User: The target is a LuxR family two-component transcriptional regulator from Betaproteobacteria, possibly just one domain of it.

Target sequence: MKKTRIILADDQLLIRAGIRAIVETLPGFQIEAECTDGYEAISAIQRLQPDVVLLDIAMPGPSGIEVARTIRQFDPNTKILVLSSVDRPEIIEQALAAGVNGYLLKDFVLAELLQALEMVLHGERFLSPKIREMSRFSDAEGTSGSGTQLTARQTEILRLVASGRTTKEIARDLGISPKTVEFHRSRLMERIGVHDVTGLTRFALQTGVVC

Starting minibinder: GSEEADVMRKVYSSVLKALEEKRKSRDDDERKEEERRKIEAVEEAIKELAKSGSTDFRAFWSQLRSLAKILQ

Modelled complex:
Amino acid sequence: MKKTRIILADDQLLIRAGIRAIVETLPGFQIEAECTDGYEAISAIQRLQPDVVLLDIAMPGPSGIEVARTIRQFDPNTKILVLSSVDRPEIIEQALAAGVNGYLLKDFVLAELLQALEMVLHGERFLSPKIREMSRFSDAEGTSGSGTQLTARQTEILRLVASGRTTKEIARDLGISPKTVEFHRSRLMERIGVHDVTGLTRFALQTGVVC
Amino acid sequence: GSEEADVMRKVYSSVLKALEEKRKSRDDDERKEEERRKIEAVEEAIKELAKSGSTDFRAFWSQLRSLAKILQ
Repeated sequence: MKKTRIILADDQLLIRAGIRAIVETLPGFQIEAECTDGYEAISAIQRLQPDVVLLDIAMPGPSGIEVARTIRQFDPNTKILVLSSVDRPEIIEQALAAGVNGYLLKDFVLAELLQALEMVLHGERFLSPKIREMSRFSDAEGTSGSGTQLTARQTEILRLVASGRTTKEIARDLGISPKTVEFHRSRLMERIGVHDVTGLTRFALQTGVVC
Repeated sequence: GSEEADVMRKVYSSVLKALEEKRKSRDDDERKEEERRKIEAVEEAIKELAKSGSTDFRAFWSQLRSLAKILQ
């Protein structure tokens, strides 16, 4: 099984060393390159085509936001996870508008990095809990439930849940672990605003995802 | 738990290794000597944190950012 390839771009030596060590403890992930400025990051991403970039905002050369903008001019597929100590809403909004897939604060615990990587690789947007609590970023997907667009993966999972598939059956159908299915179900319940499978099924019937 | 303690030990080791590599780039001038003293002070602080056995990642990141600022 091939490891997920990561580029780590951060100009602070000690921070980069710490992040590298943590990523290296995660089974299924490897750091393919490290970059210390935005030009280097753009060049490495173009050359290596990683699965995920861990991208700091405050780097010499183009900032991480400018790097993300530049990358998105030619690469819609590489997942960009900002890893930053900056928690200002304006900066976070600029990063999201530039096309990043997630924003993880540098005060993270180990589980949060793993969650962020899993979410962005599966096509979900990740925001650190502190950011999700801000009114600008309170989950618009969960505010009404009726007008919120679900990702293709979320719609697929909702359809399977509503049809009566078990967690193990969904995992087999999608080629993912049962634990990943449980993660997506919990995330889906939170986004829709329900707390059990009956609620998911009711939502799916109301919105026409199933008959 | 013990898995988190193992991760933290690897993290401290990685940070100390990066500091050693930075130290090897020094030369004779007085500016390089002051930088060497800063690196040694940060190494000592990291070693003290590592001895604590703490697995508090949030406190670790806060302390590491402060130490990294000393080296700027």

Reply: Every structure and outcome here comes from computational prediction, with nothing measured in an assay.

User: Does W61->F in the binder push predicted affinity up or down?

Reply: Down. W61, on helix 3, nestles among the target's I15, G18, I19, I22 and K106 to F108, and hydrogen-bonds to the F108 backbone. With phenylalanine, no reliable bound arrangement emerges. The pocket probably needs tryptophan's larger ring, its NH donor, or both. The starting design remains the reference.

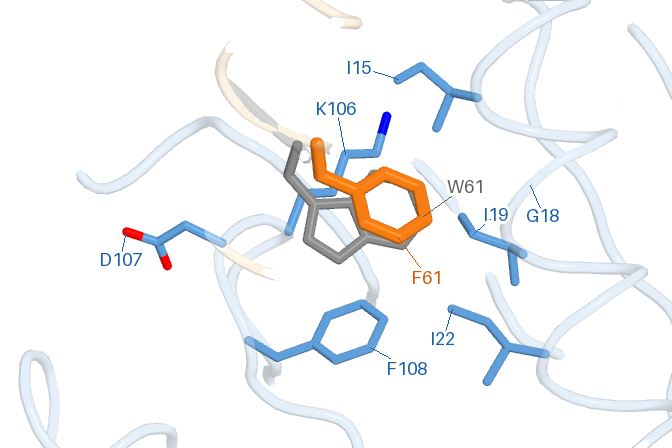
W61->F beside target I15, I22 and F108, with the old side chain gray, the new one orange and target residues blue. Each close-up shows one of several predicted models, with close polar atoms joined by dashes; the text follows the consensus of the predictions, so the two can differ.

User: Say whether V7->I raises predicted binding.

Reply: It doesn't; binding is essentially flat. Either residue at this helix 1 position rests against target T25. Elsewhere, binder V15 gains target A17, while binder S14 and A18 lose their contacts. The extra carbon seems tolerated without adding anything, so V7 stays.

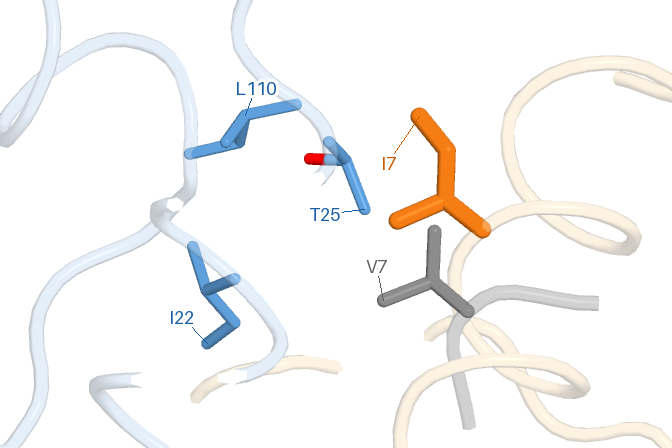
V7->I with target I22, T25 and L110.

User: How is modelled binding affected by R58->N?

Reply: Negatively. R58, on helix 3, forms salt bridges with target D107 and E112, hydrogen-bonds to the D107 backbone and lies against V109. The variant cannot be placed on the target with confidence. Short, neutral asparagine presumably lacks the reach and charge to serve this acidic patch.

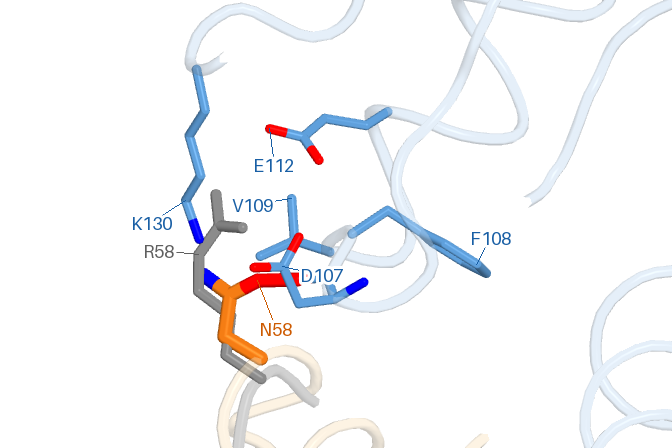
R58->N with target D107, V109 and E112.

User: Compare the D6->Y variant with the reference: which is predicted to bind more tightly?

Reply: The D6->Y variant, which becomes the reference. D6, on helix 1, has no consistent target contact. Tyrosine just grazes target T25, and binder K10 now settles against T25 too. The ring may help cover the edge of the interface, though such light contact only partly explains the gain.

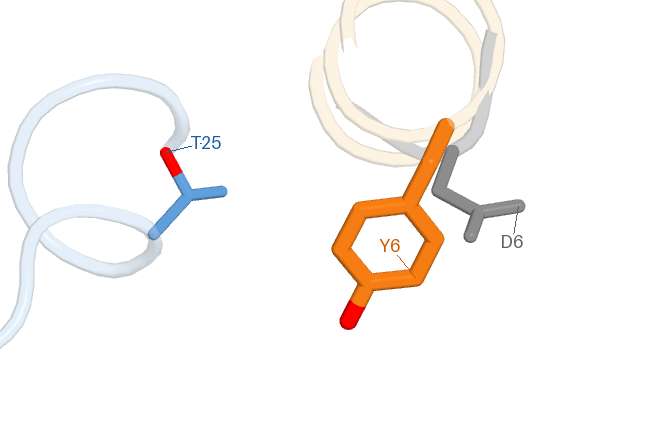
D6->Y with target T25.

User: Does the R58->E variant represent a predicted improvement?

Reply: No, a regression. Glutamate still touches target D107, but brings a negative charge close to it and loses arginine's salt bridges, backbone hydrogen bond and V109 contact. Repulsion may contribute, but neutral asparagine also does worse, which suggests that losing arginine itself matters.

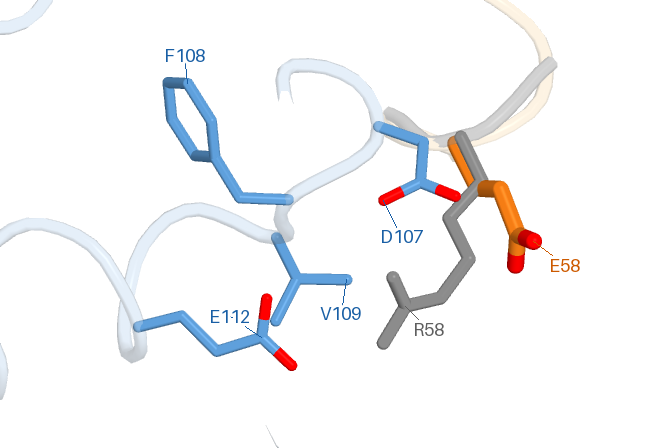
R58->E with target D107, V109 and E112.

User: I'd welcome your opinion on whether A45->V moves predicted affinity up or down.

Reply: Neither direction, it seems. Position 45 is on helix 2, where neither alanine nor valine keeps any contact with the target. The added bulk has nothing there to grip, and A45 stays.

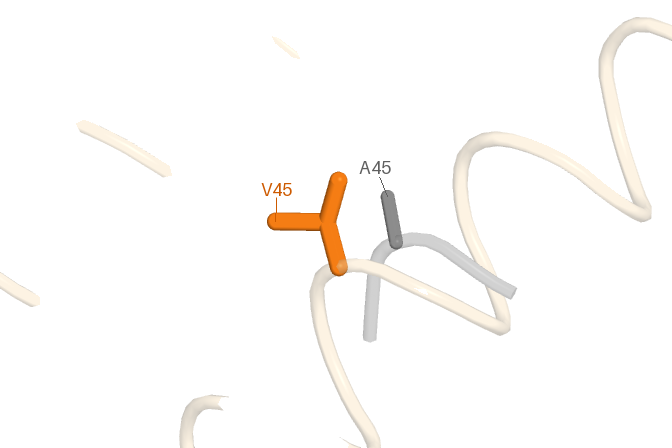
A45->V, with no target residue near enough to draw.

User: Is L71->F expected to raise binding?

Reply: No, to lower it. L71, at the end of helix 3, leans on target L14, and with phenylalanine the predicted complex becomes uncertain. A broad, rigid ring may not fit where leucine does, even though both are hydrophobic.

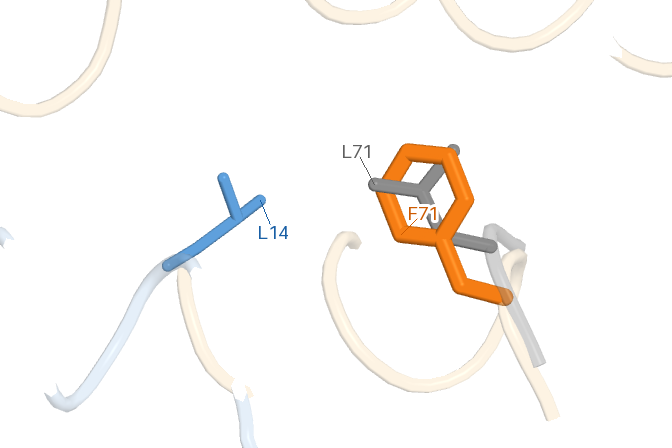
L71->F with target L14.

User: How does V42->I affect predicted binding?

Reply: It doesn't, really. Both side chains only brush target L14 from helix 2. Slightly lengthening this peripheral residue creates no firmer contact, so the reference keeps valine.

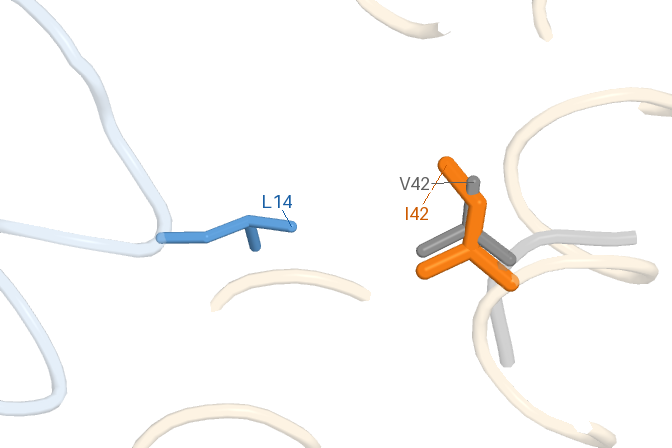
V42->I with target L14.

User: Which binds more tightly in the predictions, the S14->R variant or the reference?

Reply: Neither; they look equivalent. S14, on helix 1, hydrogen-bonds to the backbone of target A17. Arginine instead stretches across A17, R20 and A21 to form a salt bridge with E24, while binder A68 gains target L14. The lost hydrogen bond and the nearby positive charge of R20 plausibly cancel those gains. S14 stays.

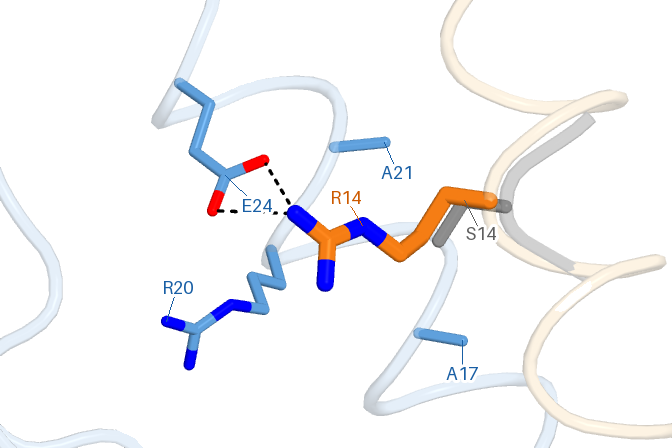
S14->R with target A17, R20, A21 and E24.

User: Is the R65->M variant an improvement in computed binding?

Reply: Yes, a large one, and it becomes the reference. R65, on helix 3, hydrogen-bonds to the backbone of target K106, whereas methionine lies against I15, K106 and D107. Binder W61 now bonds to that K106 backbone, V11 gains target G18, and F57 trades target V109 for F108. A flexible nonpolar chain probably suits this spot better than a positive charge beside a lysine. Binder R58 loses its salt bridges in the process, so those appear dispensable here.

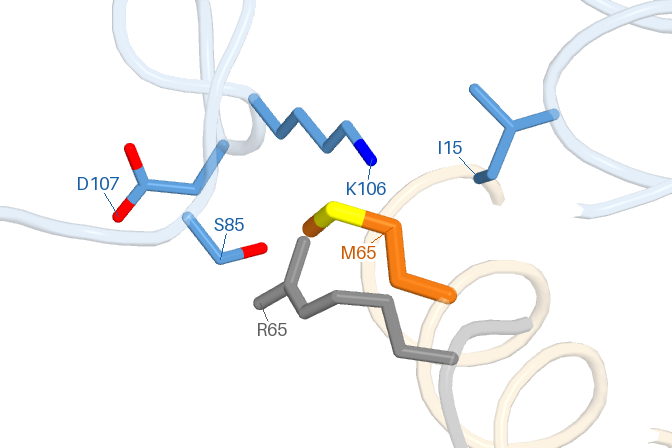
R65->M with target I15, K106 and D107.

User: Does A18->G send predicted affinity up or down?

Reply: Down. A18, on helix 1, presses against target L13, which glycine hardly reaches. New contacts from binder S14 to target A17 and binder L19 to target L13 don't compensate. Removing the methyl group likely leaves a gap, and glycine also tends to destabilize helices.

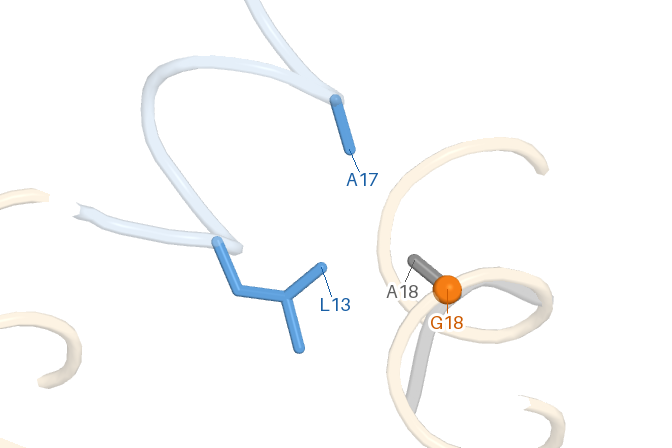
A18->G with target L13 and A17.

User: Say whether L67->A raises modelled binding.

Reply: It doesn't; it lowers it. Leucine and alanine at this helix 3 position both only skim target L14, so the contacts don't explain the drop. Leucine may support the binder's own fold.

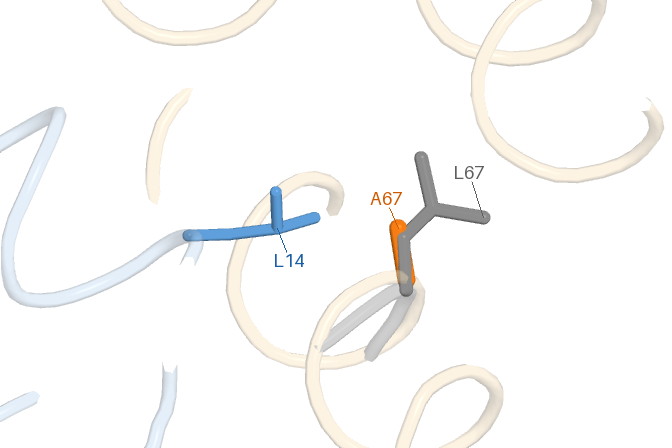
L67->A with target L14.

User: How is predicted binding affected by E3->Y?

Reply: Positively, and the reference now carries Y3 along with Y6 and M65. E3, at the start of helix 1, makes no lasting target contact. Tyrosine hydrogen-bonds to target T25 and rests against T25 and L110. An aromatic ring with a hydroxyl seems well matched to this partly polar, partly hydrophobic rim.

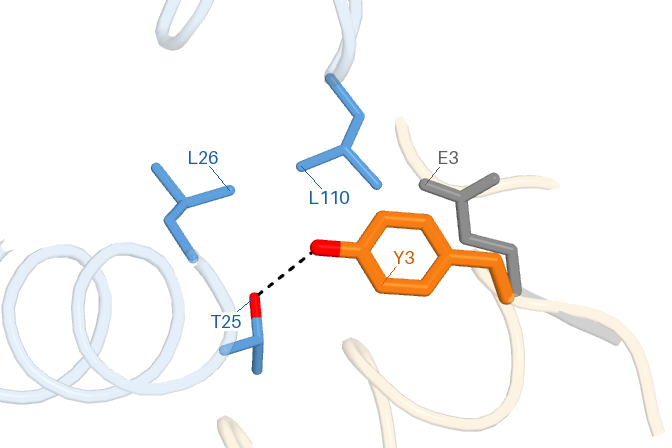
E3->Y with target T25, L26 and L110.

User: Between the M65->L variant and the reference, which has the tighter predicted binding?

Reply: Neither; they come out about level. In the current reference, methionine touches target K106 and D107; leucine keeps both and also reaches I15. This suggests that a medium-sized nonpolar side chain matters more than methionine's sulfur. M65 stays.

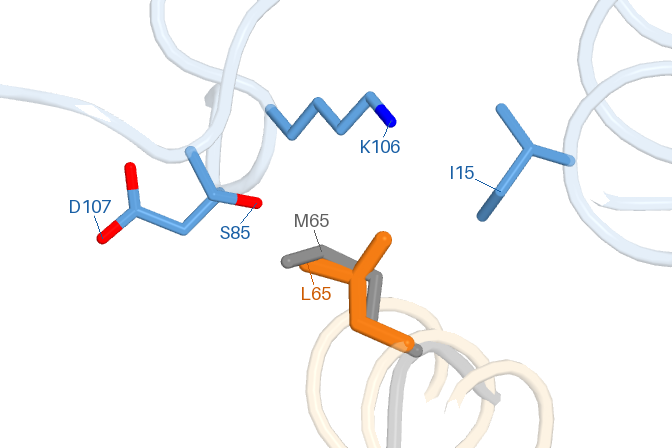
M65->L with target I15, K106 and D107.

User: Does the F57->H variant improve predicted binding?

Reply: No, it is a large regression. F57, on helix 3, sits against target I22, F108 and L110, while histidine retains only a faint touch on F108. Binder V11 and A68 lose contacts, and W61 loses its bond to target K106, despite gains at binder R58 and L64. A smaller, polar ring seems a poor match for this hydrophobic patch.

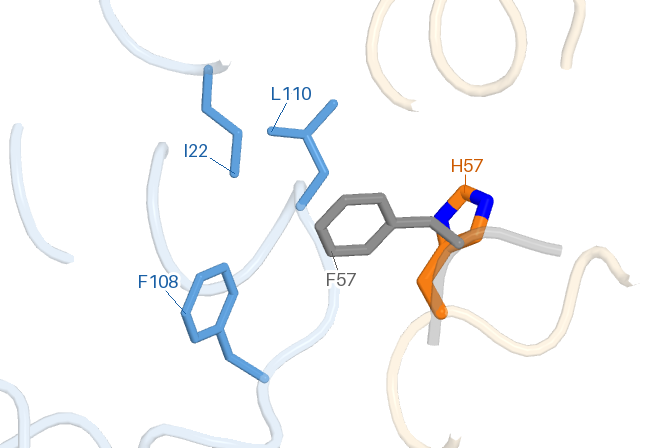
F57->H with target I22, F108 and L110.

User: And does F57->I push predicted affinity up or down?

Reply: Far down. Isoleucine loses target I22 and only grazes F108, V109 and L110. Binder V7, V11 and V15 also lose contacts, and new interactions at binder Y3 and R58 don't make up for it. Taken with histidine, this suggests that neither a ring nor hydrophobicity alone suffices: the site seems to need phenylalanine's size and shape.

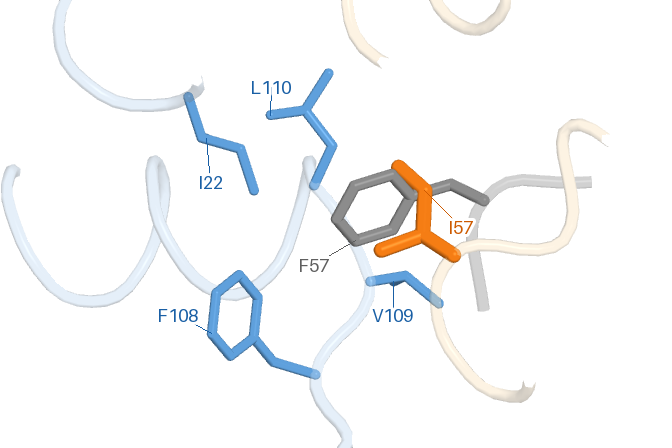
F57->I with target I22, F108, V109 and L110.

User: Which design is best overall, and what does this target want from a binder?

Reply: The best is E3->Y/D6->Y/R65->M, predicted to bind far better than the starting design, with a confidently modelled interface.

Final sequence: GSYEAYVMRKVYSSVLKALEEKRKSRDDDERKEEERRKIEAVEEAIKELAKSGSTDFRAFWSQLMSLAKILQ

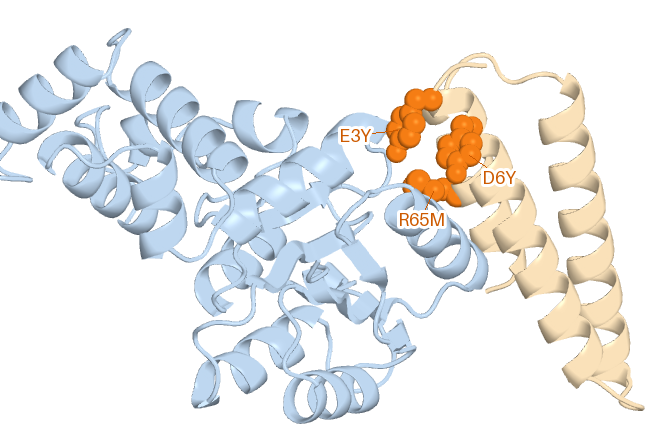
The final complex, with the target pale blue, the binder pale orange and side chains that differ from the start as orange spheres.

The predictions favor a largely hydrophobic face built from helices 1 and 3. Binder F57 and W61 appear to anchor it, with large aromatic side chains around target I22 and F108. Beside them, position 58 favors arginine, which reaches the target's D107 backbone and V109, and position 65 favors methionine or leucine against target K106 and D107. Tyrosines at 3 and 6 extend the interface around target T25. At the other end, binder A18 suits target L13 and binder L71 suits target L14, while L67 is worth keeping despite its slight contact.

The predictions disfavor smaller replacements for the aromatic anchors, asparagine or glutamate at 58, arginine at 65, glycine at 18, alanine at 67 and phenylalanine at 71. Slightly more bulk at 7, 42 or 45, or a salt bridge from 14, brings no expected benefit.